User: The target is a DUF3826 domain-containing protein from Bacteroides acidifaciens.

Target sequence: MKGLRRVLTEEQIEQILDKYTVGKVAFTLKGYQAIVPNMTEEETAFVLEQLKLAREQAIDYKNMKQISAVFEIYKTKCEQYFNEHGRNWRQMFKDYVNKRNAEKKAQGKKK

Starting antibody Fv, with heavy (HC) and light (LC) chains each numbered sequentially: VH: EVQLVESGGGLVQPGGSLRLSCAASGFTFNNQQMHWVRQAPGKGLEWVAYISTNNGKIYYADSVKGRFTISADTSKNTAYLQMNSLRAEDTAVYYCARKGRKSYYSGKYDDYWGQGTLVTVSS VL: DIQMTQSPSSLSASVGDRVTITCRASQSIISFLAWYQQKPGKAPKLLIYSASRLESGVPSRFSGSRSGTDFTLTISSLQPEDFATYYCQQYLSPPFTFGQGTKVEIK

This is the structural model for those sequences.
Amino acid sequence: MKGLRRVLTEEQIEQILDKYTVGKVAFTLKGYQAIVPNMTEEETAFVLEQLKLAREQAIDYKNMKQISAVFEIYKTKCEQYFNEHGRNWRQMFKDYVNKRNAEKKAQGKKK
Amino acid sequence: EVQLVESGGGLVQPGGSLRLSCAASGFTFNNQQMHWVRQAPGKGLEWVAYISTNNGKIYYADSVKGRFTISADTSKNTAYLQMNSLRAEDTAVYYCARKGRKSYYSGKYDDYWGQGTLVTVSS
Amino acid sequence: DIQMTQSPSSLSASVGDRVTITCRASQSIISFLAWYQQKPGKAPKLLIYSASRLESGVPSRFSGSRSGTDFTLTISSLQPEDFATYYCQQYLSPPFTFGQGTKVEIK
């Protein structure tokens, strides 16, 4: 990122970071929607707010390792939120993994 | 029909103890967020405590930390507030409220309140 | 901790008036804001949740809105049964604090 600042305008750098971090927000939200059964609009709003804050904080960092580390912090906050608001994150994740494993078994019979 | 009924209020001296009960009917406690909210005479609402019977999370208002203990007995469908080292400023009507989901899979969220029980802390 | 600053503390209005009550959060609570109505001697009753969503059985004259950390409860045409005290509560994170309340008196 430091080298990019020397050859690009601030607007161009912002556009590159924006595209990368927006894609990570969209991908991560799909993960939560798959894990959380009957995910509500209120729950979606919380997760999106955390991902937006992660994106904003990640813009202050200039490499992909630091950007990923920021998103992991907000992942922990989302899990705590679900547990505080009537979900059971550990059980939902376990159920999701079991569902994925059953799907892979059904698809991969002929491996 | 969902109902919450508080009991155990009364007159107690400063430094004393009292246990409030919140008996639930029309639902089971095995995935609930139960709250205690109090209201001093002529004053506003003050959130006091929270328990999740789903994952065991417990929180308290700073004004009651170390003196009050929230708990739940799912076999009796009852939440409790054990109040120790009571002070005059703890005088209030105490409400229990259920604000939660029927299960961790449910998207539906409910809000129910009991009628309240009066606690008076006076010499 | 998140403070909820509610205003006004009281108001008087006539039947048919438009009434507006505001709450301000000391930090972002997203839309995790509830409005309660409480009549003397009764438990609070939920009117609005998620800042703007009407609870089942609540008259459509009640509405809620959000602008950033500023939240508004509106009664479009005040009725005699709307005499009560109104509270906002944030329910994003503990402690789940209430506003100070607004007493609405009918002239």

Advisor: All structures and binding changes here are computed predictions, not lab measurements.

User: Would swapping HC Tyr105 to Asn and LC Arg53 to Ser strengthen the binder's grip?

Advisor: No, predicted binding stays roughly where it was. HC Asn105 still touches target Pro37 but lacks the tyrosine's hydrogen bonds to target Asn38 and Asp95, while LC Ser53 gives up a salt bridge to target Glu41. These links seem dispensable, though the swaps could offset each other. The starting design remains the template, meaning the best so far.

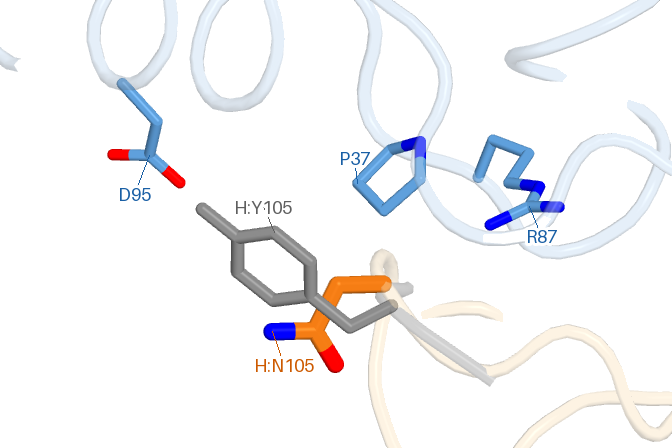
HC Tyr105 to Asn, with the old side chain gray, the new one orange, and target Pro37, Arg87 and Asp95 blue. Each close-up shows one of several predicted models, with close polar atoms joined by dashes; a bond that most other predictions lack is treated as absent in the text.

User: Would HC Tyr105 to Phe make a stronger or a weaker candidate?

Advisor: Stronger, the prediction suggests. Phenylalanine, lacking the hydroxyl, rests against target Asn38, and the Pro37 contact and the hydrogen bonds to target Asn38 and Asp95 disappear. Other HC contacts rearrange too, but none clearly explains the gain. This design becomes the template.

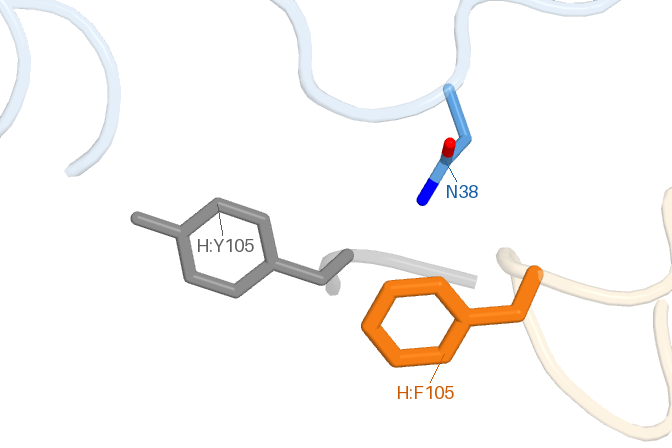
HC Tyr105 to Phe beside target Asn38, with the old binder laid onto the new pose.

User: What's HC Ser52 to Asn likely to do to binding?

Advisor: It is predicted to diminish it. Serine only grazes target Gly86, whereas asparagine hydrogen-bonds to the backbone of target Asn83. However, HC Asn54 loses its bond to the target's Gly86 backbone, and HC Asn55 leaves target Asn88. The larger side chain may unsettle its neighbours, and the template keeps serine.

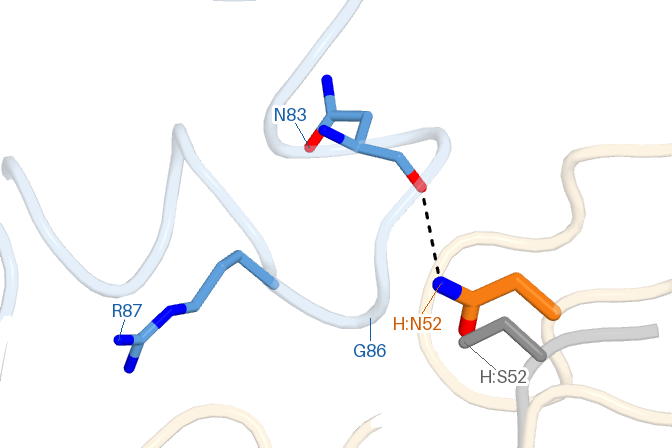
HC Ser52 to Asn, with target Asn83, Gly86 and Arg87.

User: Is the LC Phe96 to Lys design worse at binding than the template?

Advisor: Yes, it is predicted to be far worse. Phenylalanine only brushes target Glu84, and lysine makes no lasting target contact, despite a charge that might suit glutamate. Several HC contacts shift, so the ring may support the site where the two chains meet. Phenylalanine stays.

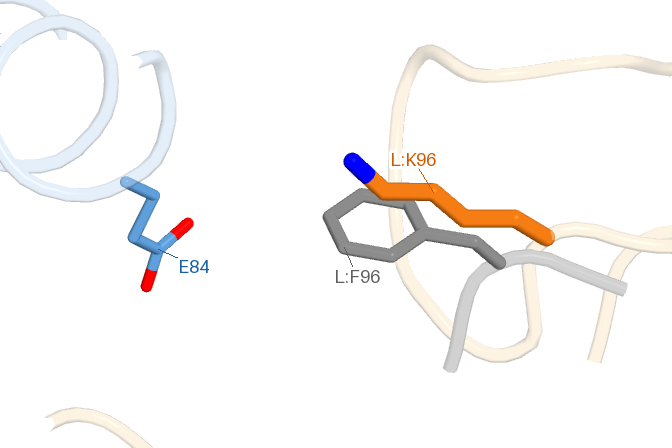
LC Phe96 to Lys, with target Glu84.

User: True or false: LC Tyr91 to Leu would cost the binder some binding.

Advisor: True, and the predicted loss is large. Tyrosine lies against target Glu42 and hydrogen-bonds to it. Leucine preserves the backbone bond to target His85 but loses both interactions with Glu42. That glutamate probably needs the ring's reach and a hydrogen-bond donor, so tyrosine stays.

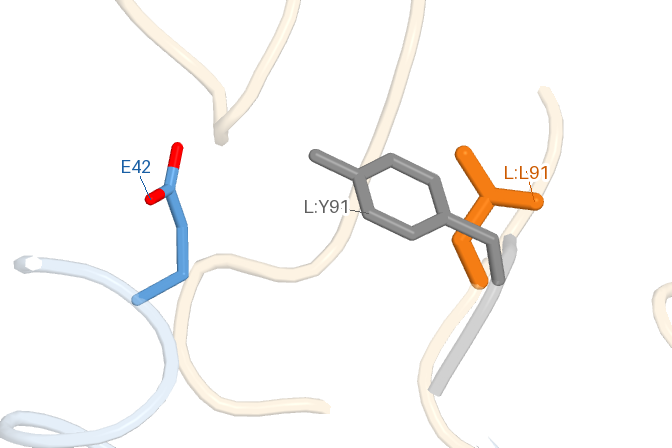
LC Tyr91 to Leu, with target Glu42.

User: Would HC Gln32 to Leu together with HC Lys57 to Leu strengthen the grip?

Advisor: Yes, modelled binding strengthens. HC Lys57 hardly reaches target Asn83, while leucine settles against target Asn83 and Glu84, and HC Tyr59 regains a hydrogen bond to that glutamate. HC position 32 has no stable target contact before or after. A snugger fit at 57 is a plausible cause, but this design cannot separate the swaps. Both enter the template.

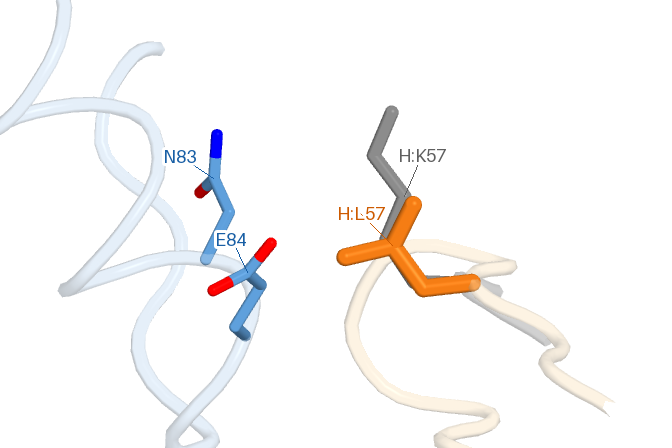
HC Lys57 to Leu, with target Asn83 and Glu84.

User: Would HC Phe105 to Lys give a stronger or a weaker candidate?

Advisor: Stronger, by prediction. In the current template, phenylalanine only skims target Asn38. Lysine lies along target Pro37 and hydrogen-bonds through its backbone to target Asn38 and Arg87, while HC Tyr104 adds contact with target Asp95. No new salt bridge appears, so the benefit may come from a flexible side chain letting the loop sit better. Lysine is carried forward.

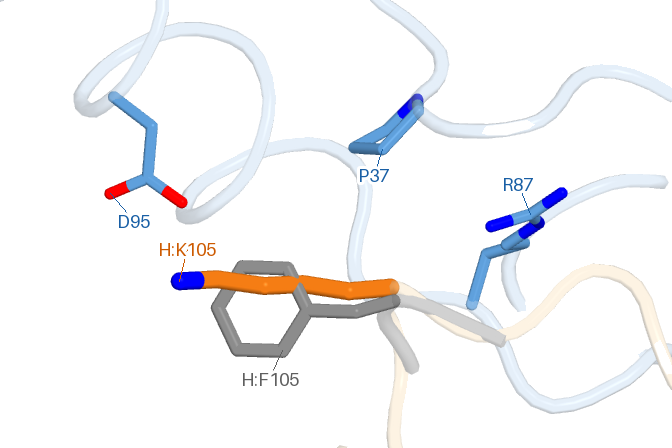
HC Phe105 to Lys, with target Pro37, Arg87 and Asp95.

User: What's LC Leu33 to Val likely to do?

Advisor: Likely nothing, as predicted binding is about the same. Neither residue holds a contact with the target. Elsewhere, HC Arg101 loses its links to target Glu43, His85 and Gly86 and meets target Thr40, with no apparent net cost. The template is unchanged.

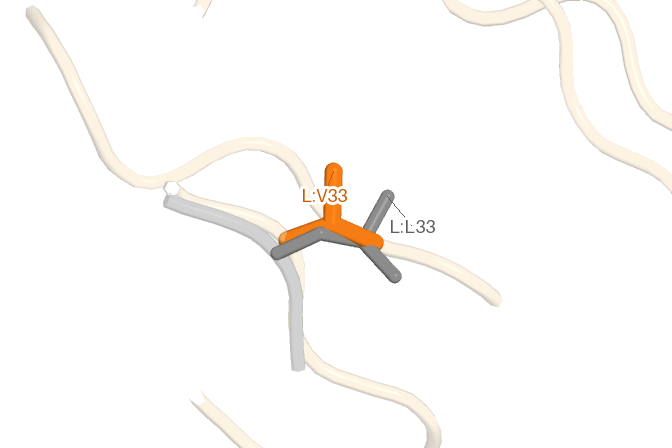
LC Leu33 to Val, with no target residue close enough to draw.

User: Does HC Leu57 to His bind worse than the template?

Advisor: Yes, it is predicted to be worse. Leucine's contacts with target Asn83 and Glu84 vanish, and the more polar histidine finds no steady replacement. This supports the idea that an aliphatic side chain fits against the carbon portions of those polar residues. Leucine stays.

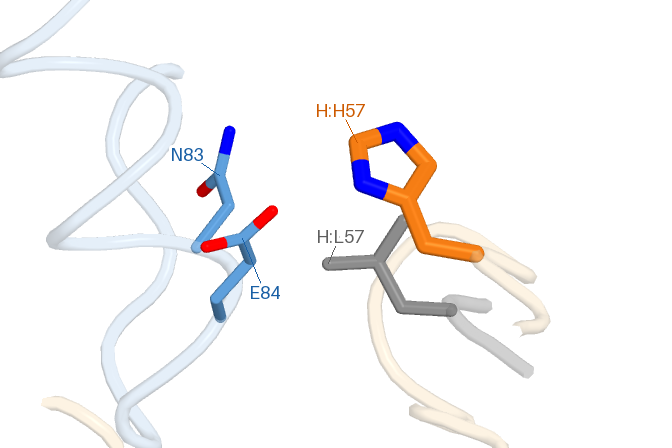
HC Leu57 to His, with target Asn83 and Glu84.

User: True or false: HC Asn30 to Ser would cost some binding.

Advisor: False; binding is expected to hold about level. Neither side chain engages the target consistently. Among other shifts, HC Arg101 moves its salt bridge from target Glu43 to Glu42, suggesting that either partner can serve. The template keeps asparagine.

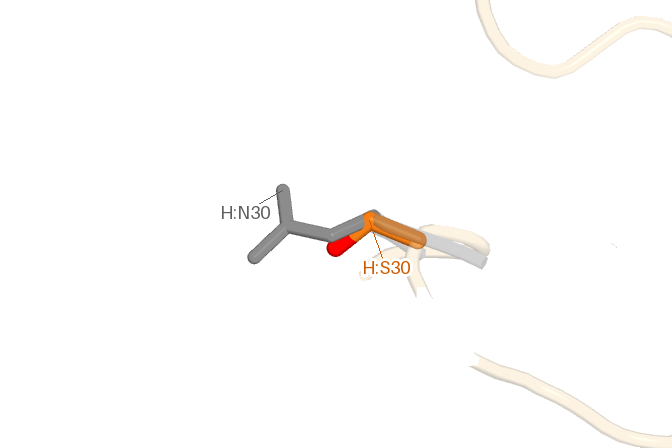
HC Asn30 to Ser, with no target residue near enough to show.

User: Would LC Ile30 to Phe strengthen the grip?

Advisor: No, it weakens the predicted grip. Isoleucine sits against target Phe46 and Glu49, and phenylalanine keeps these contacts and also reaches target Leu53. Across the interface, though, HC Leu57 loses touch with target Glu84. The bulkier ring may nudge the binder out of its preferred seating on this helix, so the swap is dropped.

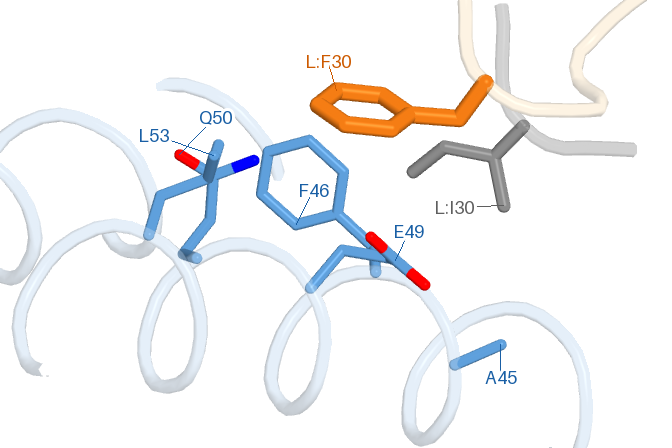
LC Ile30 to Phe, with target Phe46, Glu49 and Leu53 among the residues shown.

User: Would LC Ile30 to His be a stronger or a weaker candidate?

Advisor: Much weaker, according to the prediction. Histidine keeps the contacts with target Phe46 and Glu49 and adds hydrogen bonds to target Glu49 and Gln50. HC Arg101 shifts, but much as it does in neutral designs, so the contacts don't explain the loss. Perhaps rings fit poorly here, and a polar one also pays for shedding water. Isoleucine stays.

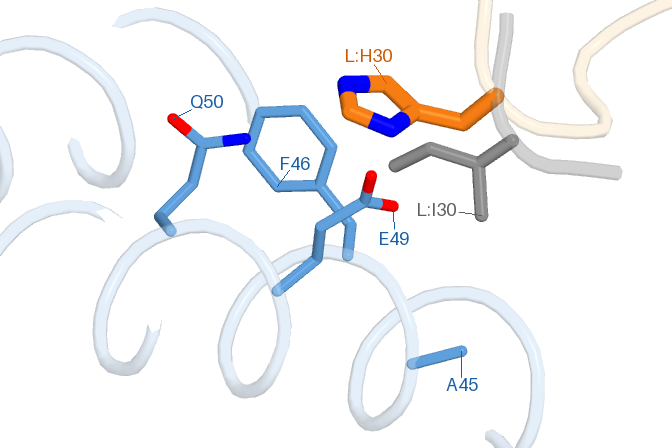
LC Ile30 to His, with target Ala45, Phe46, Glu49 and Gln50.

User: What's HC Tyr104 to Trp likely to do to binding?

Advisor: Little or nothing is predicted to change. Tyrosine touches target Arg87, Asn88, Gln91, Met92 and Asp95, hydrogen-bonding to Asp95 and, through its backbone, to Arg87. Tryptophan instead lies against target Thr40, Gly86 and Arg87. Its broad ring may make up for the lost bonds in this new position. The template keeps tyrosine.

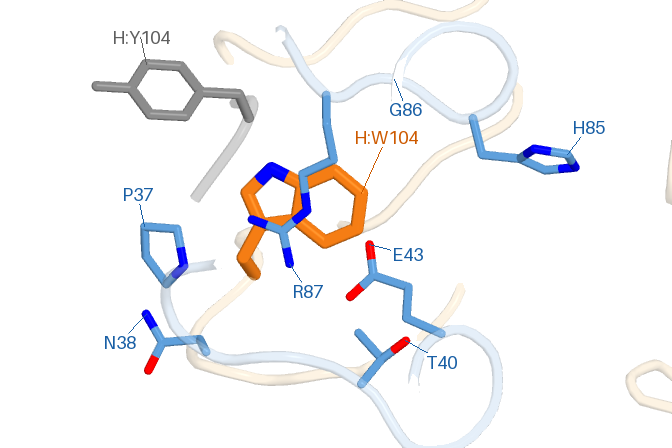
HC Tyr104 to Trp near target Thr40, Gly86 and Arg87, with the old binder laid onto the new pose.

User: Is a design with HC Asn55 to Asp and HC Tyr104 to Phe worse than the template?

Advisor: Yes, its computed binding is worse. HC Asp55 touches target Asn83 and Asn88 but loses asparagine's hydrogen bonds to the target backbone at Asn83 and Arg87, possibly because aspartate lacks the amide donor. HC Phe104 touches only target Gly86 and Arg87, without tyrosine's hydrogen bonds. Either swap or both could be responsible, and neither is kept.

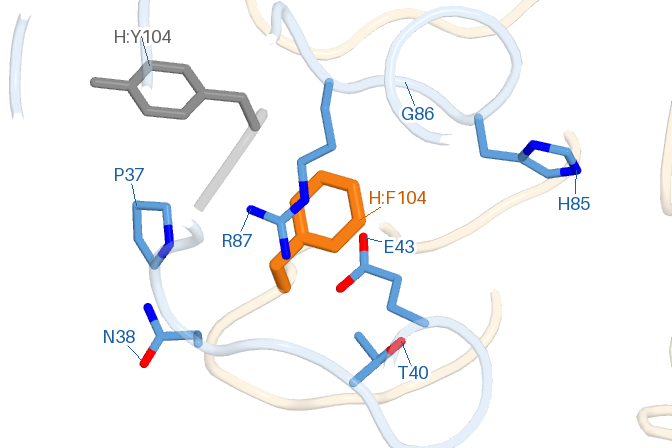
HC Tyr104 to Phe near target Thr40, Gly86 and Arg87, with the old binder laid onto the new pose.

User: Which design is best overall?

Advisor: It carries HC Gln32 to Leu, HC Lys57 to Leu and HC Tyr105 to Lys. It is predicted to bind far better than the start, with moderate confidence in the modelled interface.

Its sequence is: VH: EVQLVESGGGLVQPGGSLRLSCAASGFTFNNLQMHWVRQAPGKGLEWVAYISTNNGLIYYADSVKGRFTISADTSKNTAYLQMNSLRAEDTAVYYCARKGRKSYKSGKYDDYWGQGTLVTVSS VL: DIQMTQSPSSLSASVGDRVTITCRASQSIISFLAWYQQKPGKAPKLLIYSASRLESGVPSRFSGSRSGTDFTLTISSLQPEDFATYYCQQYLSPPFTFGQGTKVEIK

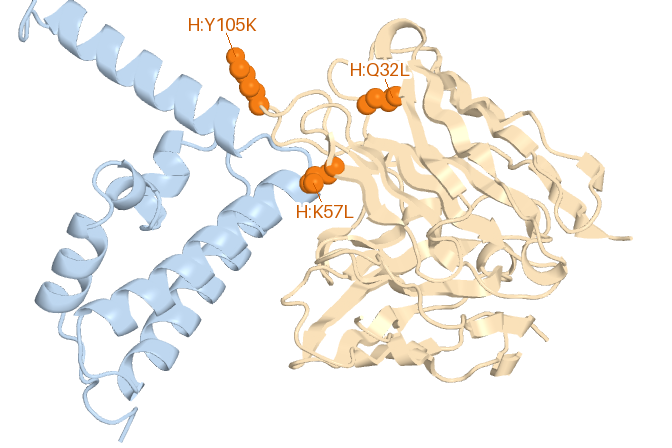
The whole final complex, with the target pale blue, the binder pale orange, and side chains that differ from the start as orange spheres.

User: What does this target want from a binder?

Advisor: Along the target helix bearing Glu42, Phe46 and Glu49, the predictions favor a hydrogen-bonding tyrosine at LC 91 and a compact, branched isoleucine at LC 30. They also favor phenylalanine at LC 96, probably as structural support.

Around target Asn83 to Asn88, they favor aliphatic leucine at HC 57 and small serine at HC 52. HC Asn54 and Asn55 bond to the target backbone there, though neither is tested alone. At HC 105, beside target Pro37 and Asn38, they prefer flexible lysine to tyrosine or phenylalanine, while HC 104 accepts tyrosine or tryptophan.

The predictions argue against rings at LC 30, leucine at LC 91, lysine at LC 96, asparagine at HC 52, histidine at HC 57, and HC Asp55 paired with Phe104. Extra contacts alone do not ensure better predicted binding, so judge each swap by how the whole interface responds.